The target is the mycothiol-dependent maleylpyruvate isomerase metal-binding domain-containing protein from Actinomycetes.

Target sequence: MDDRTAIWRAVHEERRRLASDLQGISPEEWQTPSLCHGWSVHDVVAHLTDSALTTRLGFVRQMVGARFDFDRANEEGVAKRKGTDPVQTLDAFRATAARTCSPPAPIATRLVEAYVHGEDIRRPLGIHHAYPMEPVMMALTYMVRASAEFGGGRERARGLRLCPPPPEGQIGDGPEVRGEPIAPLLAVSGRPTSPGELTGEGAAVLAARR

Starting minibinder sequence: MTNLEVLQSAHRMVYGLVKAKGAKELEKKMNAIGKETKKVEKEKDPKKKSERADKLLEQTFEVHLELIFL

Structure prediction before any mutation:
Amino acid sequence: MDDRTAIWRAVHEERRRLASDLQGISPEEWQTPSLCHGWSVHDVVAHLTDSALTTRLGFVRQMVGARFDFDRANEEGVAKRKGTDPVQTLDAFRATAARTCSPPAPIATRLVEAYVHGEDIRRPLGIHHAYPMEPVMMALTYMVRASAEFGGGRERARGLRLCPPPPEGQIGDGPEVRGEPIAPLLAVSGRPTSPGELTGEGAAVLAARR
Amino acid sequence: MTNLEVLQSAHRMVYGLVKAKGAKELEKKMNAIGKETKKVEKEKDPKKKSERADKLLEQTFEVHLELIFL
């Protein structure tokens, strides 16, 4: 199985798991602030739906219209997909589960979208989810290399050594940051983690870069 | 917007980003795309014009992607 096929399989599974986790949550829970600043749980689901439906050229047109402002393009996509009824938004998201639409961006960005936004939703709702080790490591490897100007985490990760549990390898050099791969992925993405999720001499440094 | 108009806008914006970064190899790529865009402006077959503009638009965003790791 090539890397592209493996990545899409992981993304599709994660979309289905997220849709299942959100089945039957209350109207109040839909309005819960996500870890993605300025967005509710409903907004994040609308964004994921828009991302899954946007073709390569559609993304390009969207970016040109937003004058290459990623935040503006994302807000416009949310507005396009978000209705007044979150249940309809969830149904639309569930219908995208097997889509392979992707922007002209490295394919690992699809894993980042799935896992980071999955946690943007799940953590505020108190929903626990077991993430697959290897695909999350692929997302983390991308995020450590990509500049923050493009939504990456390179600057936050700079000078730190990210140390997941064995058998996964370490990323970078410097003071240690130990934790399950989802935790450093969130941290390099500028999100808070729970006390104790990140340990080691670099953990406080990474937390302060948020 | 026509495909050509989208290309012209994207080329202007990405070229500005490339110049701001001082990325000379990417600037060469943007210059080549600009020359090809001028040829597309003269294309008389609307279907060919639209298709050629789309190809150049994809090349323009490939340059934009290279900025991710700079």

All structures and binding outcomes here are computed predictions, and none has been measured in an experiment.

## Mutant 1: H64Q

H64Q, in the binder's third helix, leaves predicted binding about the same as in the starting design, which remains the template. The histidine lies against target F68, F70 and F150, whereas glutamine only grazes F150. Other contacts shift in both directions: binder L17 reaches target F150, for example, while binder V14 leaves target F68. Such gains may offset the loss of the ring.

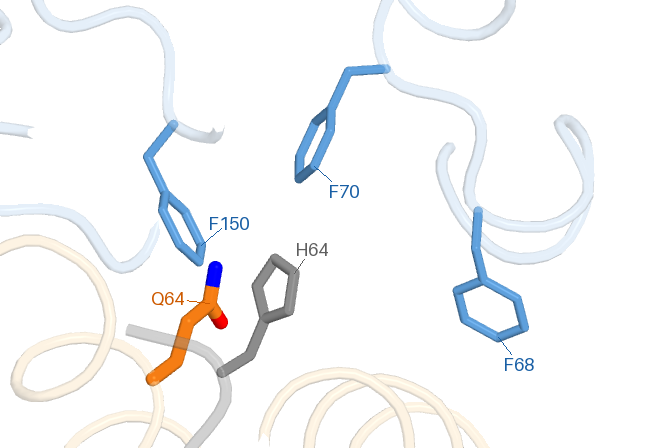
H64Q beside target F68, F70 and F150, with the old side chain in gray, the new one in orange and target residues in blue. In every panel, a dashed line is a polar contact in that particular model; the description keeps to bonds found in a majority of the models.

## Mutant 2: V6I

With V6I in the first helix, predicted binding is essentially unchanged. Isoleucine rests against target R61 just as valine does. Its extra carbon finds no new partner, and the template keeps valine.

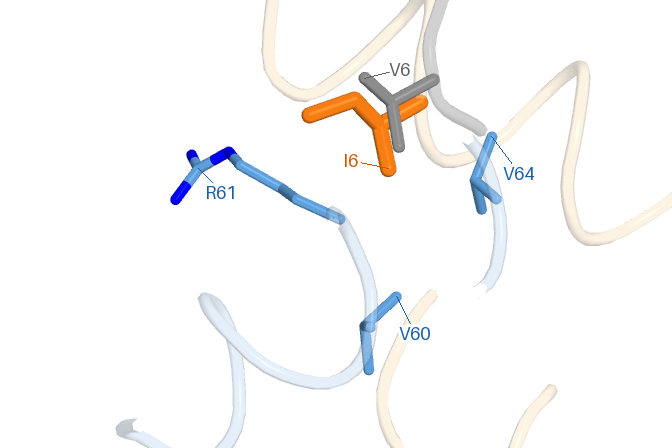
V6I with target V60, R61 and V64.

## Mutant 3: F69L

Predicted binding is weaker with F69L, at the end of the third helix. The phenylalanine sits among target P106, Y142, R145 and A146, and its backbone hydrogen-bonds to target R154. The mutant cannot be placed reliably on the target, so its contacts are unknown. Leucine probably covers this site less well than a broad aromatic ring.

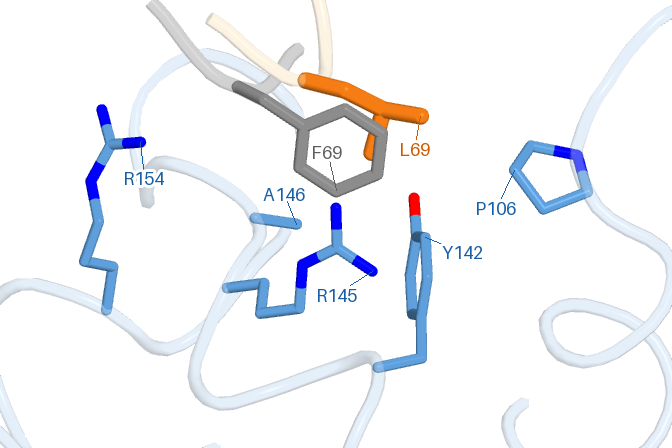
F69L with target P106, Y142, R145, A146 and R154.

## Mutant 4: K21E

K21E reverses a charge in the first helix and weakens predicted binding. The template's lysine forms a salt bridge with target E149, while the mutant yields no trustworthy bound arrangement. Repulsion between the new glutamate and E149 is a plausible cause.

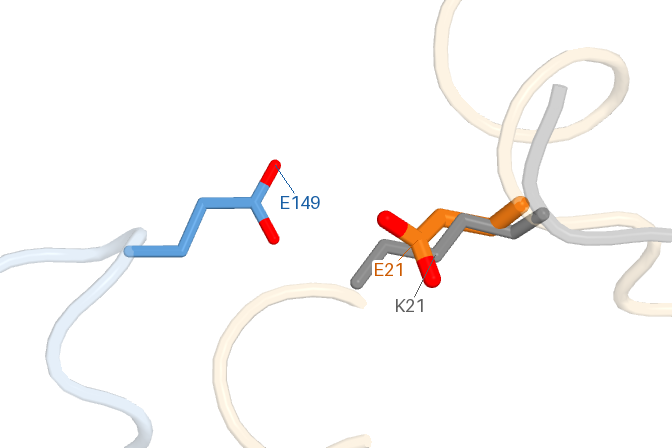
K21E with target E149.

## Mutant 5: V6E

The V6E mutant has weaker predicted binding than the template. Valine lies against target R61, and although glutamate could in principle pair with an arginine, the mutant's placement is too uncertain to show any such pairing. Since isoleucine is tolerated, this position seems to need a nonpolar surface more than a complementary charge.

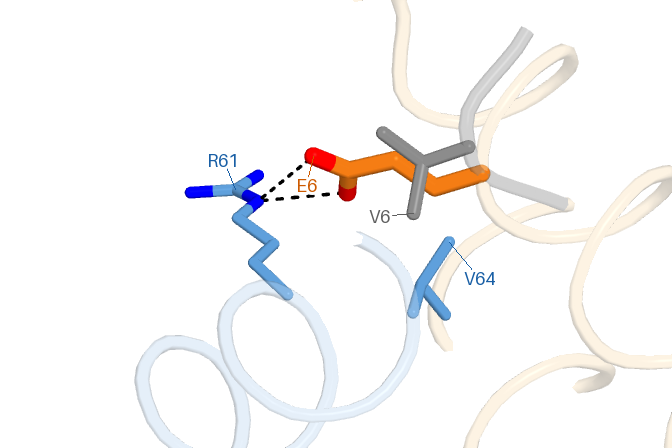
V6E with target R61 and V64.

## Mutant 6: I68V

I68V, near the end of the third helix, makes little difference to predicted binding and is not kept. Valine preserves the contacts with target A146 and F150 and the backbone-to-backbone hydrogen bond with target S147. A further hydrogen bond to S147 disappears, as does the contact between binder L65 and target P104. The full bulk of isoleucine appears unnecessary.

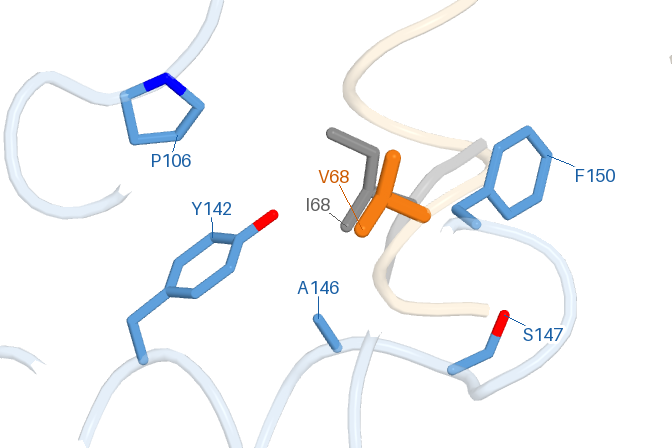
I68V with target P106, Y142, A146, S147 and F150.

## Mutant 7: T2D

Predicted binding holds about level with T2D, in the binder's N-terminal loop. Threonine only brushes target R61, and aspartate makes no lasting contact with the target. The position seems peripheral, and the starting design is still the template.

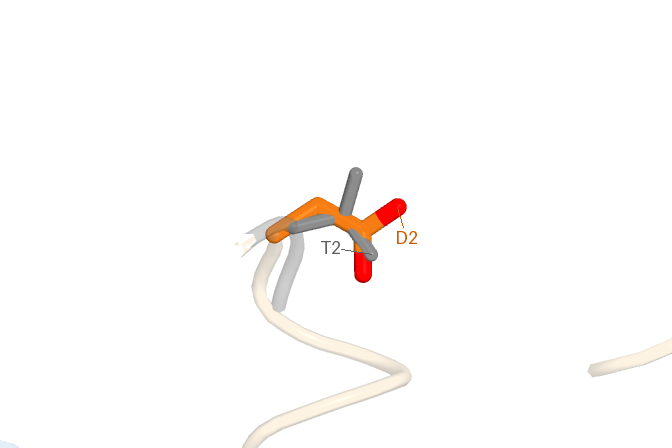
T2D, with no target residue near enough to be drawn.

## Mutant 8: E58I

E58I, in the third helix, makes predicted binding stronger. Glutamate hardly reaches target R56, but isoleucine settles against R56, L57 and V60 on a target helix. Nearby, binder F61 picks up target F59, and binder D54 gains a contact with target L57 and a salt bridge with target R61.

A branched hydrocarbon probably suits this largely nonpolar helix face better than a carboxylate, which prefers to stay in water. E58I is carried forward into the template.

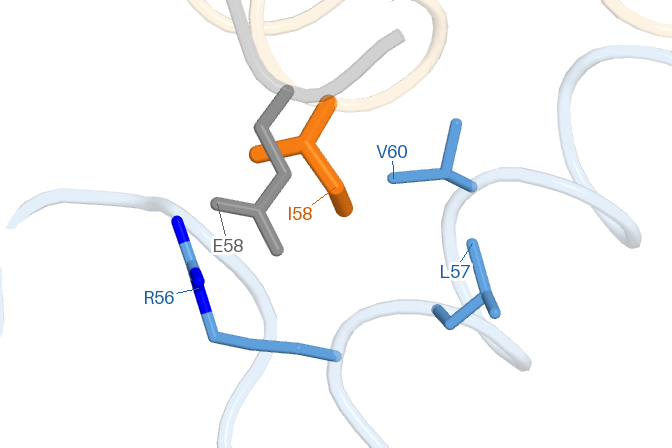
E58I with target R56, L57 and V60.

## Mutant 9: D54A

Adding D54A, a helical turn from binder I58, gives much stronger predicted binding. Alanine keeps the contact with target L57 and gives up the aspartate's salt bridge with target R61. That arginine now hydrogen-bonds to the backbone of binder M1, and binder M13 reaches target V64. Binder K21 loses its salt bridge with target E149, and binder L65 leaves target P104.

Losing salt bridges therefore need not harm a design. One reading is that holding a charge beside the target's leucine costs more than the ion pair returns. The template now carries D54A and E58I.

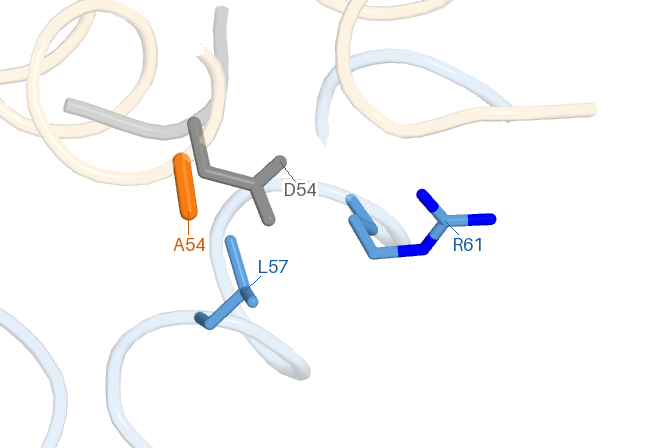
D54A with target L57 and R61.

## Mutant 10: L65Y

Predicted binding becomes weaker with L65Y in the third helix. Leucine touches target A105, while tyrosine spreads across target F59, P104, A105 and F150. Some contacts form elsewhere, including the salt bridge from binder K21 to target E149, but binder A10 and M13 both lose target V64. The larger ring may shift the binder at the first helix's expense, so a side chain that touches more is not necessarily a better fit.

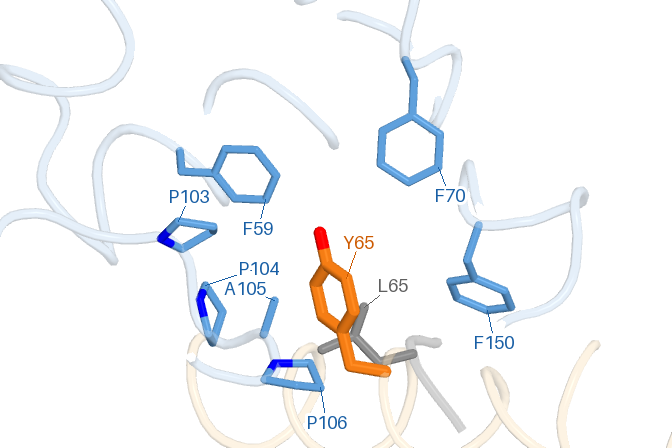
L65Y with target F59, F70, P103, P104, A105, P106 and F150.

## Mutant 11: V14F

V14F, in the first helix, leaves predicted binding much weaker. Both side chains contact target F68. Binder M13 loses target V64, while binder K21 regains target E149 and binder F69 meets target P106. These modest changes do not explain so large a drop, though the ring may be too bulky for a space that suits valine.

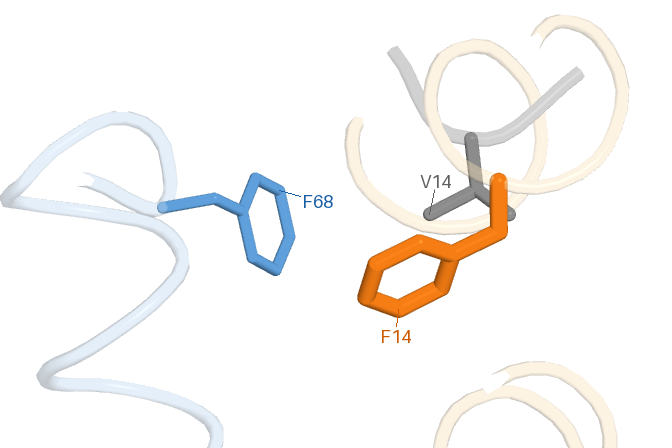
V14F with target F68.

## Mutant 12: A10E

With A10E, also in the first helix, predicted binding is far weaker. Glutamate still touches target V64, as alanine does, but its neighbors lose their hold: binder V6 leaves target R61, and binder M13 leaves target V64 and R67. A longer, charged side chain against a nonpolar patch probably keeps the helix from seating closely. This mutant cannot separate the effect of size from that of charge.

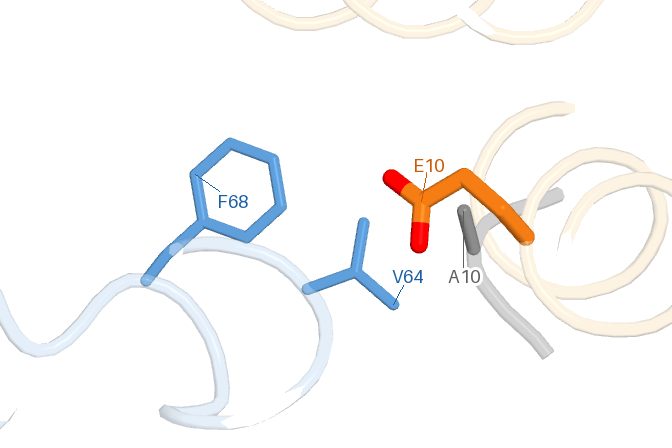
A10E with target V64 and F68.

## Mutant 13: I68P

The I68P mutation weakens predicted binding. In the current template, isoleucine contacts only target F150. Proline keeps that contact and adds target A146, along with backbone hydrogen bonds to target S147 and R154, so the contacts alone do not account for the result. Proline lacks an amide hydrogen and restricts the backbone, which may strain the end of the third helix.

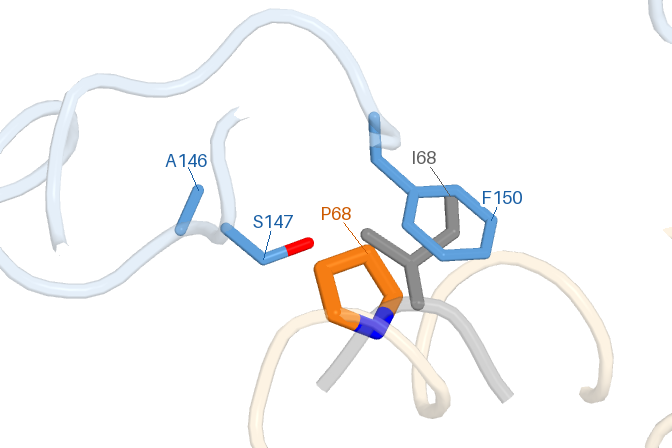
I68P with target A146, S147 and F150.

## Mutant 14: H64W

H64W has no appreciable effect on predicted binding. In this template, histidine lies against target F68 and F150, and tryptophan extends that reach to target M63 and F70. With glutamine also neutral in the starting design, the position appears to accept quite different side chains. Histidine stays.

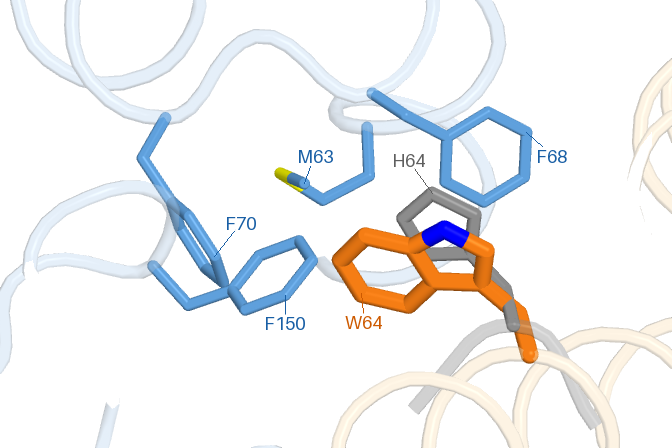
H64W with target M63, F68, F70 and F150.

## Mutant 15: F61M

Predicted binding is much weaker for F61M, in the third helix. Phenylalanine nestles among target F59, V60, M63, F68 and P104, and methionine fails to reach F59 and M63. Despite some new contacts elsewhere, binder A10 and M13 lose target V64, and binder A54 loses target L57. The rigid ring likely fills this hydrophobic pocket and steadies the surrounding interface in a way that a flexible chain cannot.

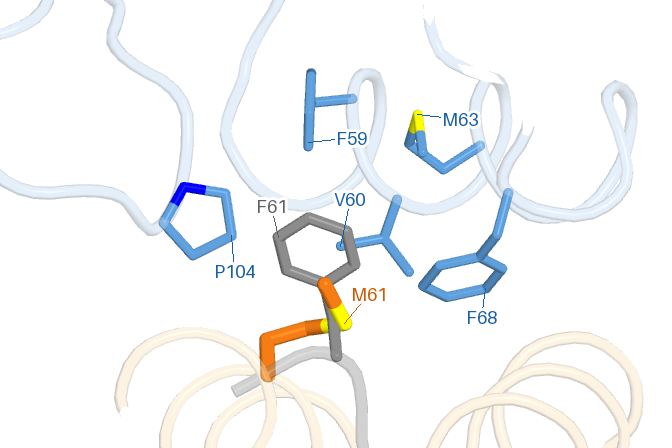
F61M with target F59, V60, M63, F68 and P104.

## Mutant 16: I68A

I68A makes predicted binding much stronger. Alanine retains isoleucine's contact with target F150, and its backbone gains hydrogen bonds to the backbone of target S147 and to target R154. Target F68 trades its contact with binder F61 for one with binder A10, and binder K21 pairs with target E149 again.

A small side chain may let the backbone approach the target loop more closely. Proline makes the same hydrogen bonds yet weakens predicted binding, and valine is neutral in the starting design, so the benefit plausibly comes from small size combined with alanine's preference for helices. I68A joins the template.

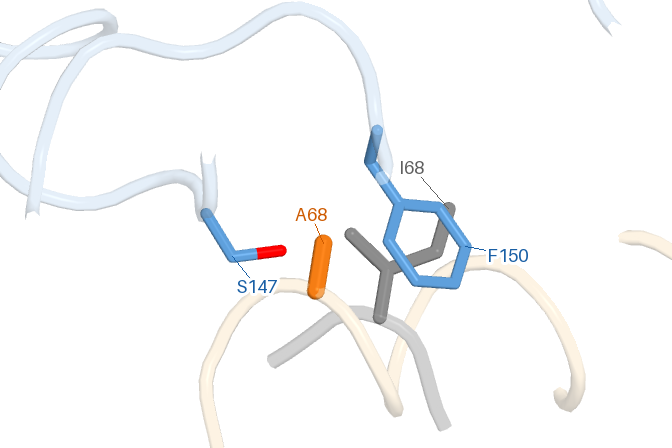
I68A with target S147 and F150.

## Mutant 17: L67H

L67H, next to the new alanine, gives weaker predicted binding and is not kept. Leucine rests against target F150, which histidine only skims. Binder L65 picks up F150 and binder F61 regains target F68, but binder A10 loses F68 and the backbone of binder L70 loses its hydrogen bond to target R154. The more polar histidine is probably a poorer cover for the F150 ring.

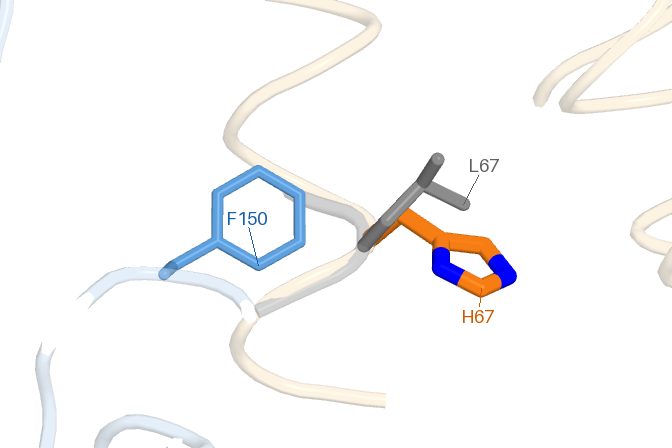
L67H with target F150.

## The resulting design

The best design overall is mutant 16, which combines D54A, E58I and I68A. Its predicted binding is much stronger than that of the starting design, and its interface is modelled with confidence.

Final sequence: MTNLEVLQSAHRMVYGLVKAKGAKELEKKMNAIGKETKKVEKEKDPKKKSERAAKLLIQTFEVHLELAFL

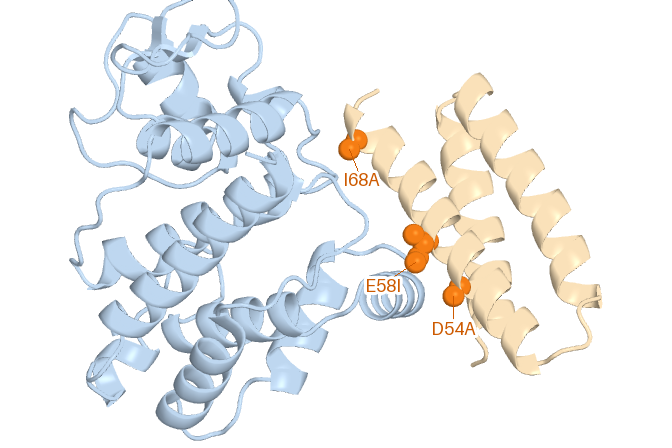
The whole final complex, with the target in pale blue, the binder in pale orange and the side chains changed by D54A, E58I and I68A as orange spheres.

## What the target wants from a binder

The predictions favor a mostly nonpolar face on the binder's third helix, anchored by aromatic rings. Binder F61 fills the pocket formed by target F59, V60, M63 and P104, and binder F69 lies against target Y142, R145 and A146. The nonaromatic replacements tried at these anchors weaken predicted binding. Facing target R56 and L57, alanine at binder position 54 and isoleucine at 58 are preferred to acidic residues. Near target S147 and F150, the favored pairing is leucine at binder position 67 and a small, helix-friendly alanine at 68, whose backbone makes the hydrogen bonds.

On the binder's first helix, the predictions favor compact nonpolar residues against target R61, V64 and F68: valine or isoleucine at position 6, alanine at 10 and valine at 14. Lysine is preferred to glutamate at binder position 21, although its salt bridge with target E149 comes and goes without tracking the outcome. Binder positions 2 and 64 tolerate the substitutions tried.

The binder changes that the predictions argue against are glutamate at 6, 10 or 21, larger aromatic side chains at 14 or 65, histidine at 67 and proline at 68. Across these mutants, a side chain that matches the size and polarity of its site is a better guide to predicted binding than one that simply adds contacts.